The target is peptidyl-prolyl cis-trans isomerase C from Pseudomonas alcaligenes: MPKAMARHILVKTEAEAAALKKRIAAGEAFDVLAKKYSTCPSGKKGGDLGEVRPGQMVRAVDQVIFKKPLREVHGPVKTQFGYHLIQVFYRE

The starting binder is a nanobody, numbered sequentially along its chain: QVQLVESGGGLVQVGGSLRLSCVVSGSIADGYNLGWYRQAPGKRREMVADIKDDGRINYAGSVKGRFTISRDNAKKTSYLQMNNVKPEDTGVYYCRLVHVRIYWGQGTQVTVSS

Computed backbone of the complex, before any changes:
Amino acid sequence: MPKAMARHILVKTEAEAAALKKRIAAGEAFDVLAKKYSTCPSGKKGGDLGEVRPGQMVRAVDQVIFKKPLREVHGPVKTQFGYHLIQVFYRE
Amino acid sequence: QVQLVESGGGLVQVGGSLRLSCVVSGSIADGYNLGWYRQAPGKRREMVADIKDDGRINYAGSVKGRFTISRDNAKKTSYLQMNNVKPEDTGVYYCRLVHVRIYWGQGTQVTVSS
């Protein structure tokens, strides 16, 4: 079974997600921004989702985790919970 | 840390009624969705009903008009009222919670007998 290690930041609006993505590209730490701005409980752990298997996340997040290039920050990705920035460290 | 505990399953006669409950414990953000799925032996787990945090409800066609899902957000509980049950309603019923990650309960057996 495939496994991945990933983290994310969840915010309310596309504009907020886009702004955070630019700040990360400019060198701000993803985990610090997640702790400060993410509305998901994982934000308290720097956005860490830990080990993820297919089907454990809502579809839009699952597809990024298992199909998009590693190490890049992906997003904004829309879900019914808001907009996500997602980074995948490992996939087997 | 998030746990879903189902209760209320058991034996019920054809045409009877049964009410399932699912209590959510642990730390979860507001805005989560709740639902019920079921699995009969040899079959895939299938959706029965879901209720969004904003109150929107969906039912499987096979249960519409017979089953009612509801939620009590203060008690972090969802309910599935099963009326006019049929033999095909037999299976393990699972509570499901969604907030980015998907969580499942352990399941509760419902057996419809004549």

Every structure and binding effect here is a computer prediction, not a measurement.

Q: Does Ala29Val, in the binder's CDR1, leave predicted affinity intact?

A: Yes, it is about the same. Alanine rests against target Pro41, and the larger, branched valine does likewise without finding another partner. The starting sequence remains the working design.

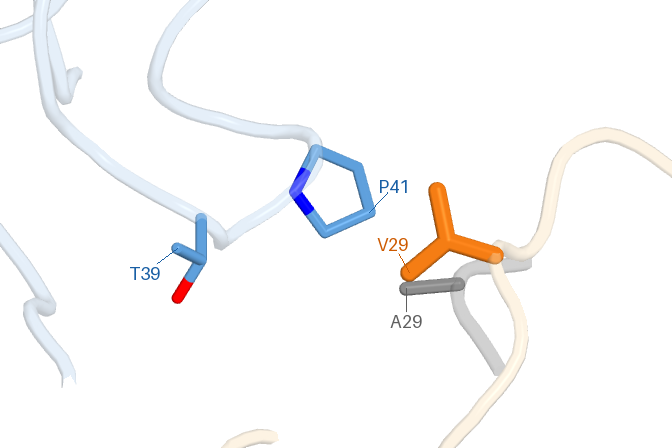
Ala29Val beside target Thr39 and Pro41, with the old side chain gray, the new one orange and target residues blue. The close-ups each come from a single predicted structure, whose polar contacts are dashed; some don't hold up in repeat predictions, and the text doesn't count them.

Q: Can Ser27Met, in CDR1, be regarded as beneficial for predicted engagement of the target?

A: Yes, it is beneficial. Serine has no lasting contact, whereas methionine grazes Pro41 and Lys44 in a target helix. Its long, nonpolar side chain may cover a little of the proline ring and lysine's hydrocarbon stem. Met27 joins the working design.

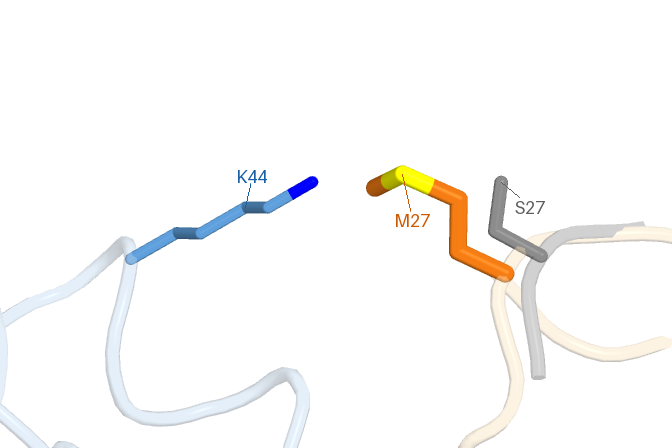
Ser27Met with target Lys44.

Q: In the model, does His99Leu, in CDR3, tighten or loosen the complex?

A: It loosens it greatly. Histidine sits against target Cys40 and Phe81, and its flat, polar ring may fit there in a way that branched leucine cannot. The variant cannot be placed reliably on the target, so its contacts are unknown.

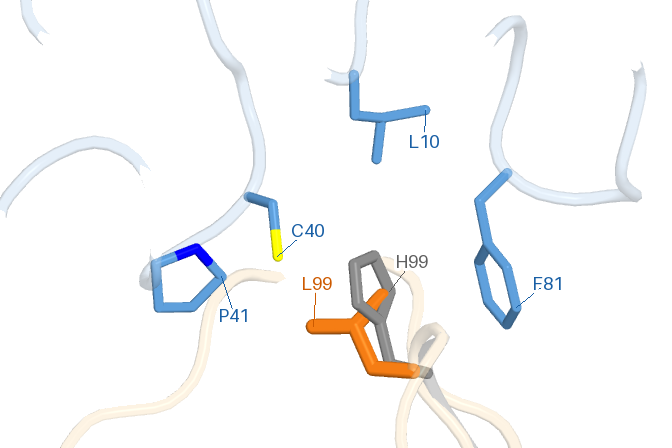
His99Leu with target Leu10, Cys40, Pro41 and Phe81.

Q: Is Tyr32Trp, in CDR1, predicted to be affinity-enhancing, affinity-reducing or neutral?

A: Affinity-reducing. Tyrosine brushes target Phe81, while tryptophan keeps no consistent contact. The larger ring system may fit the binder's loop less well.

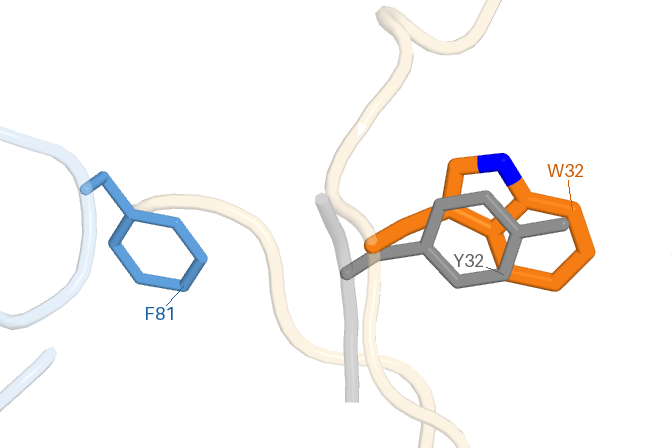
Tyr32Trp with target Phe81.

Q: Should I expect Asp53Glu, in CDR2, to boost binding?

A: No, expect essentially no change. Aspartate only skims target Gln80. Glutamate keeps the charge and loses that marginal contact, apparently at little cost. The working design keeps Asp53.

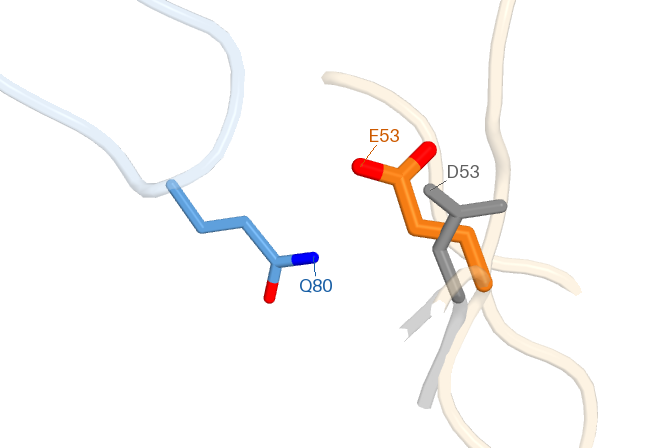
Asp53Glu with target Gln80.

Q: Is modelled affinity preserved with Gly31Phe, in CDR1?

A: No, it drops. Phenylalanine, like glycine, makes only glancing contact with target Phe81. The contacts do not explain the loss, though a bulky hydrophobic group with little to cover may disturb the loop.

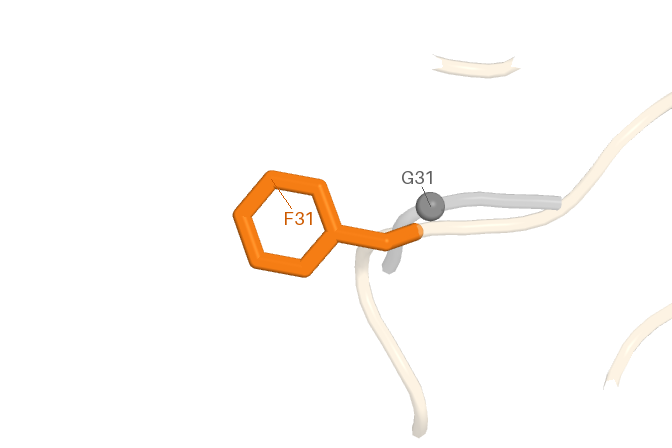
Gly31Phe, with no target residue close enough to be drawn.

Q: Does Arg101Ala, in CDR3, count as beneficial for predicted binding?

A: No, it is strongly detrimental. Arginine hydrogen-bonds to target Gln56 and the backbone of Leu49, and lies against Met57. Alanine keeps only the Met57 contact, which suggests that reach and hydrogen bonding matter here.

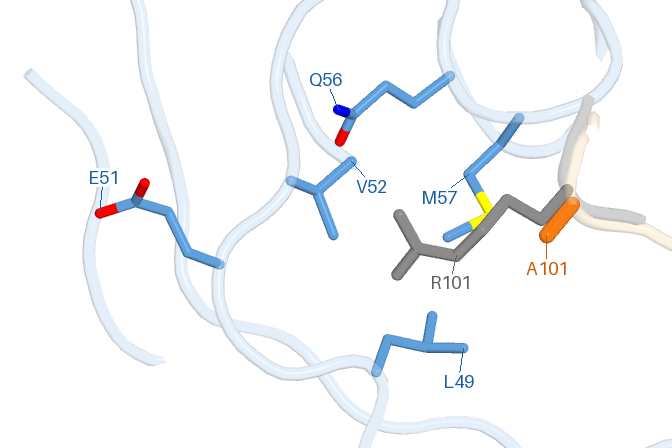
Arg101Ala with target Leu49, Glu51, Val52, Gln56 and Met57.

Q: Does Val100Leu, in CDR3, make the computed complex tighter or looser?

A: Much looser. Valine nestles among target His8, Phe81 and His84, while its backbone hydrogen-bonds to that of Val58. Leucine yields no trustworthy bound structure. It is also hydrophobic but extends further, so this pocket is probably selective for size and shape.

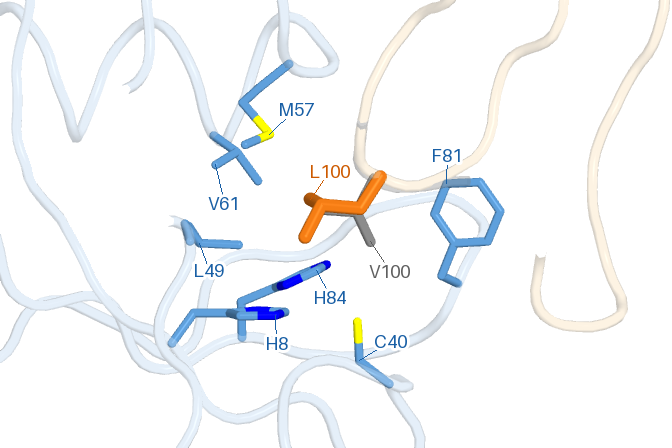
Val100Leu with target His8, Cys40, Leu49, Met57, Val61, Phe81 and His84.

Q: How does the Tyr32Arg variant classify in the predictions: affinity-enhancing, affinity-reducing or neutral?

A: Affinity-reducing. Tyrosine's light touch on target Phe81 disappears, and arginine finds no stable partner. Since tryptophan also falls short, neither added aromatic surface nor positive charge seems to replace tyrosine's fit.

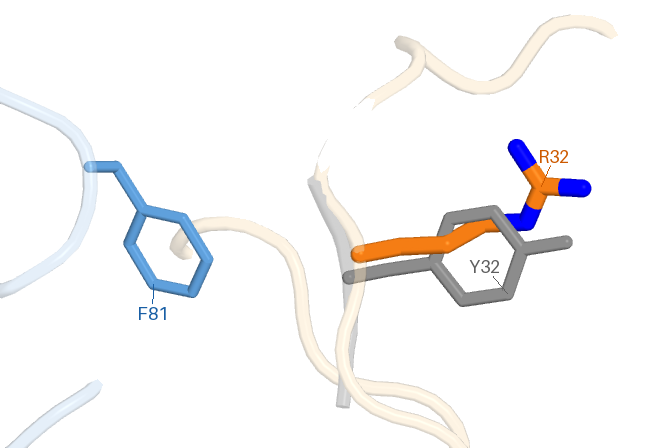
Tyr32Arg with target Phe81.

Q: Should I expect stronger binding from Asn33Trp, in CDR1?

A: No, expect a steep decline. Asparagine hydrogen-bonds to Gln80 in a target loop, whereas tryptophan merely leans on it. A small amide appears to suit this polar partner much better than a bulky ring.

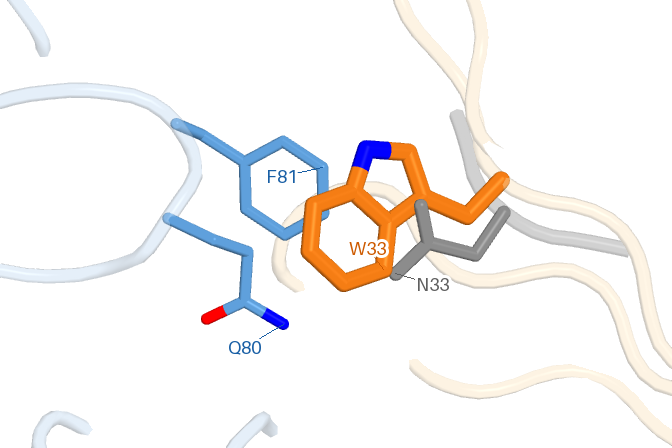
Asn33Trp with target Gln80 and Phe81.

Q: Does predicted affinity stay intact with Val100Tyr?

A: No, it falls sharply, and the binder's position becomes uncertain. Tyrosine could in principle stack with target His8, Phe81 or His84, but the space that valine fills is probably too small for it, as with leucine.

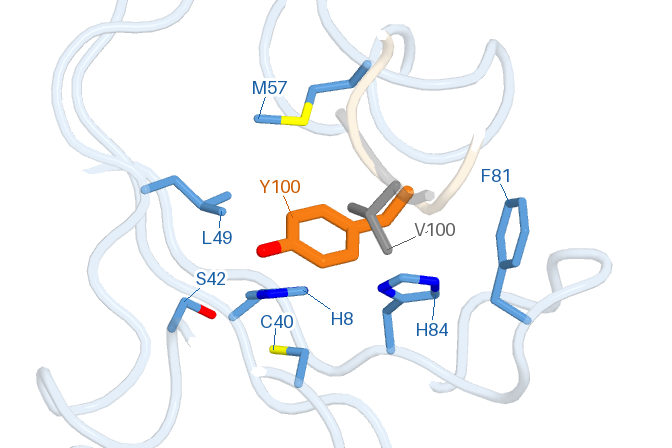
Val100Tyr with target His8, Cys40, Ser42, Leu49, Met57, Phe81 and His84.

Q: Can Gly31Leu be considered beneficial for modelled engagement?

A: No, it is detrimental. Contact with target Phe81 is faint before and after. As with phenylalanine, the added hydrophobic bulk seems to find nothing to bury itself against.

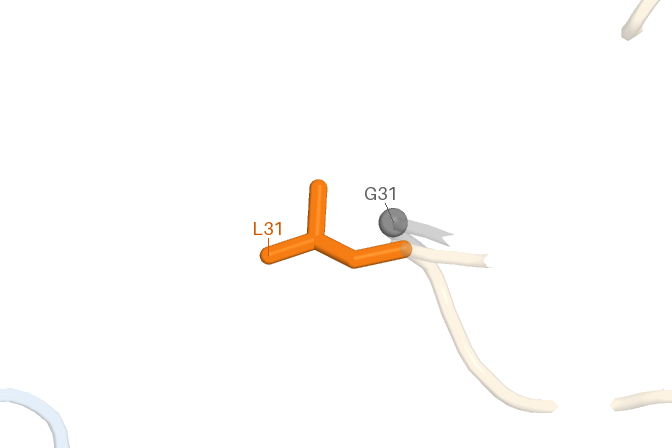
Gly31Leu, with no target residue near enough to be shown.

Q: In the model, does His99Met tighten or loosen the complex?

A: It loosens it considerably. Methionine meets target Pro41 in place of histidine's partners, Cys40 and Phe81. Binder Arg101 gains a hydrogen bond to the backbone of target Glu51, without making up the loss. Together with the leucine variant, this suggests that hydrophobicity cannot substitute for histidine's ring.

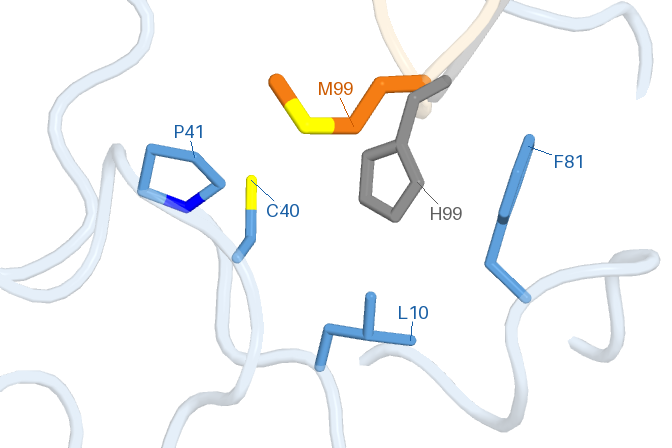
His99Met with target Leu10, Cys40, Pro41 and Phe81.

Q: Would the predictions class Arg101Ser as affinity-enhancing, affinity-reducing or neutral?

A: Strongly affinity-reducing, with no dependable binding arrangement to inspect. Serine can form hydrogen bonds, but it is probably too short to span target Leu49, Gln56 and Met57 as arginine does.

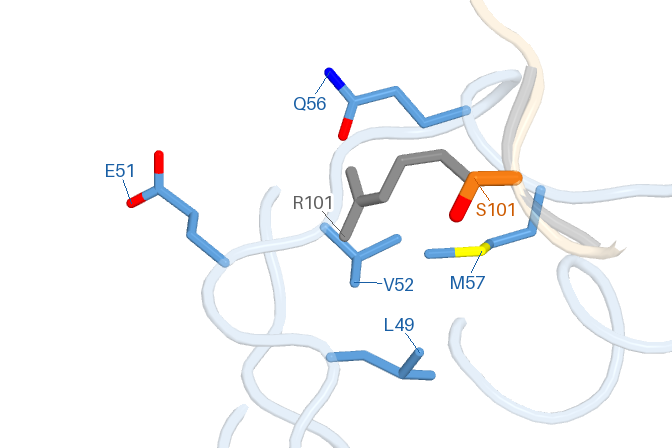
Arg101Ser with target Leu49, Glu51, Val52, Gln56 and Met57.

Q: Should I expect Gly31Asn to boost binding?

A: Yes, a boost is predicted. Asparagine only grazes target Phe81, as glycine does, so the contacts leave the gain unexplained. A small polar side chain may steady the loop while tolerating solvent better than phenylalanine or leucine. Asn31 joins Met27 in the working design.

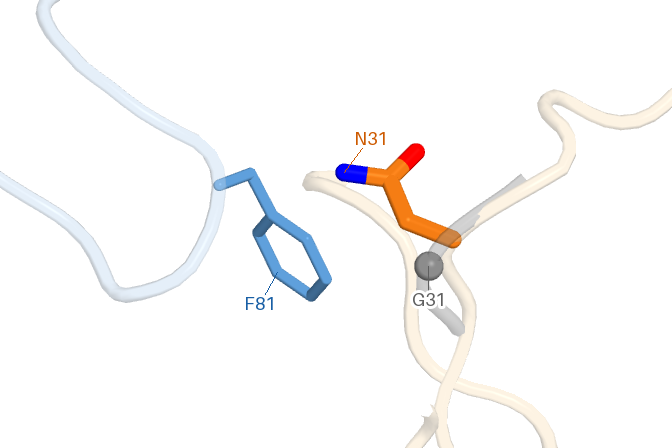
Gly31Asn with target Phe81.

Q: Does Tyr32Lys leave computed affinity intact?

A: No, it drops steeply. Lysine retains tyrosine's slight contact with target Phe81, and binder Val100 even gains packing against that ring, so the contacts do not account for the result. With every replacement tried faring worse, Tyr32 may help hold the binder's own loops in shape.

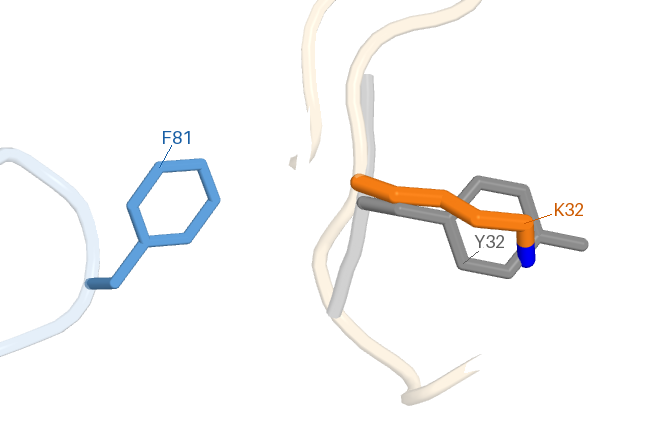
Tyr32Lys with target Phe81.

Q: With Met27 and Asn31 in place, can Ala29Val be regarded as beneficial for predicted engagement?

A: Yes, it is beneficial. Alanine here only brushes target Thr39 and Pro41, whereas valine sits firmly on Pro41. Binder Ile28 gains packing against Pro41 and Lys44, and Val100 against Phe81. Meanwhile, Met27 loses its packing on Lys44, and Arg101 its hydrogen bond to Gln56. The same edit is neutral in the starting sequence, so the gain probably depends on how the altered CDR1 sits. Val29 enters the working design.

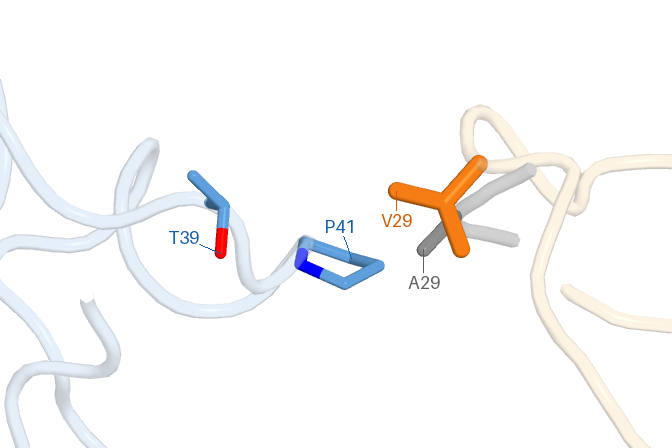
Ala29Val with target Thr39 and Pro41.

Q: Does Arg101Tyr tighten or loosen the modelled complex?

A: It loosens it. Tyrosine keeps the hydrogen bond to the backbone of target Leu49 and the contact with Met57, and also lies against Leu49. Binder Val100, however, trades target Phe81 for Cys40. Tyrosine's reach may explain why it costs less than alanine or serine, while that shift or the lost charge may leave it short of arginine.

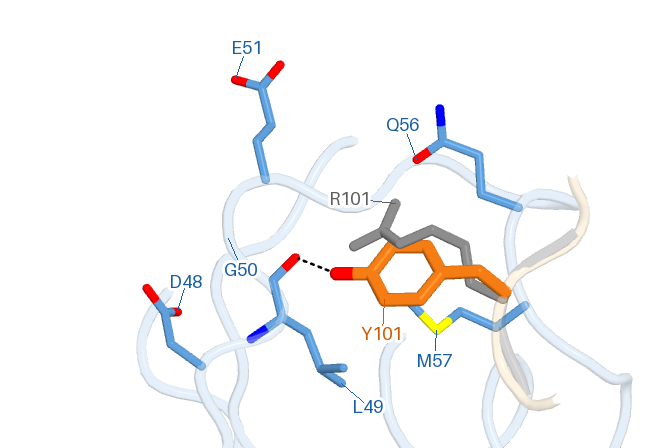
Arg101Tyr with target Asp48, Leu49, Gly50, Glu51, Gln56 and Met57.

Q: Is the Val29Tyr variant predicted to be affinity-enhancing, affinity-reducing or neutral?

A: Strongly affinity-reducing. Tyrosine keeps valine's contact with target Pro41, and adds packing and hydrogen bonds with Thr39 and Cys40, the bonds going to their backbone. Yet binder Ile28 loses its hold on Pro41 and Lys44. The large ring may lever its neighbor away, so a residue can gain contacts while the design suffers.

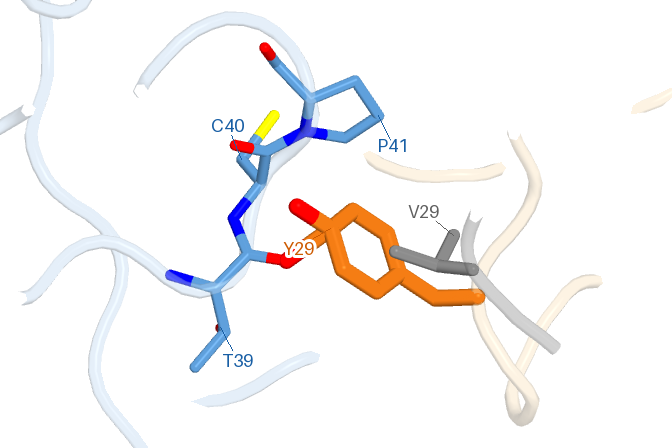
Val29Tyr with target Thr39, Cys40 and Pro41.

The best design overall carries Ser27Met, Gly31Asn and Ala29Val. It has a confidently modelled interface and is predicted to bind far better than the starting nanobody: QVQLVESGGGLVQVGGSLRLSCVVSGMIVDNYNLGWYRQAPGKRREMVADIKDDGRINYAGSVKGRFTISRDNAKKTSYLQMNNVKPEDTGVYYCRLVHVRIYWGQGTQVTVSS

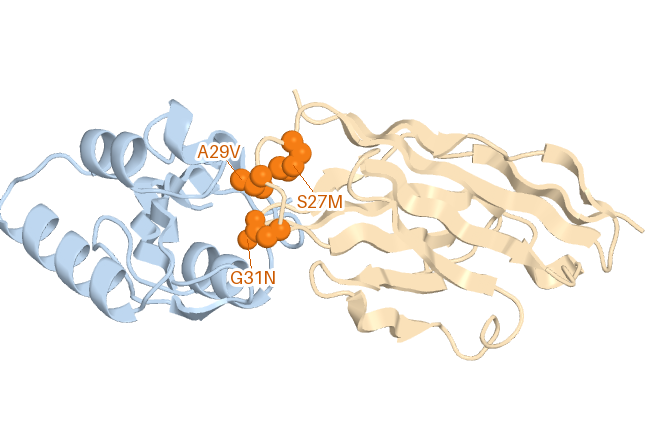
The whole final complex, with the target pale blue, the binder pale orange and side chains that differ from the start as orange spheres.

The predictions favor keeping CDR3 as the core of the interface. Binder Val98 and the His99 ring rest on target Phe81, with His99 also meeting Cys40. Compact Val100 fits among target His8, Phe81 and His84, and position 101 prefers arginine, which reaches the Leu49 backbone and lies along Met57. Binder Ile102 covers target Gln56 and Met57, while the backbones of Val100 and Ile102 pair with those of Val58 and Gln56, respectively.

Around this core, the predictions favor modest nonpolar side chains, binder Ile28 and Val29, against target Pro41, with Ile28 also reaching Lys44. Small polar ones, Asn33 and Asp53, hydrogen-bond to target Gln80. Met27, Asn31 and Tyr32 are preferred despite little direct contact. The models disfavor large rings at binder positions 29 and 33, hydrophobic bulk at 31, tryptophan or positive charge at 32, aliphatic replacements at 99, anything larger than valine at 100, and short side chains at 101.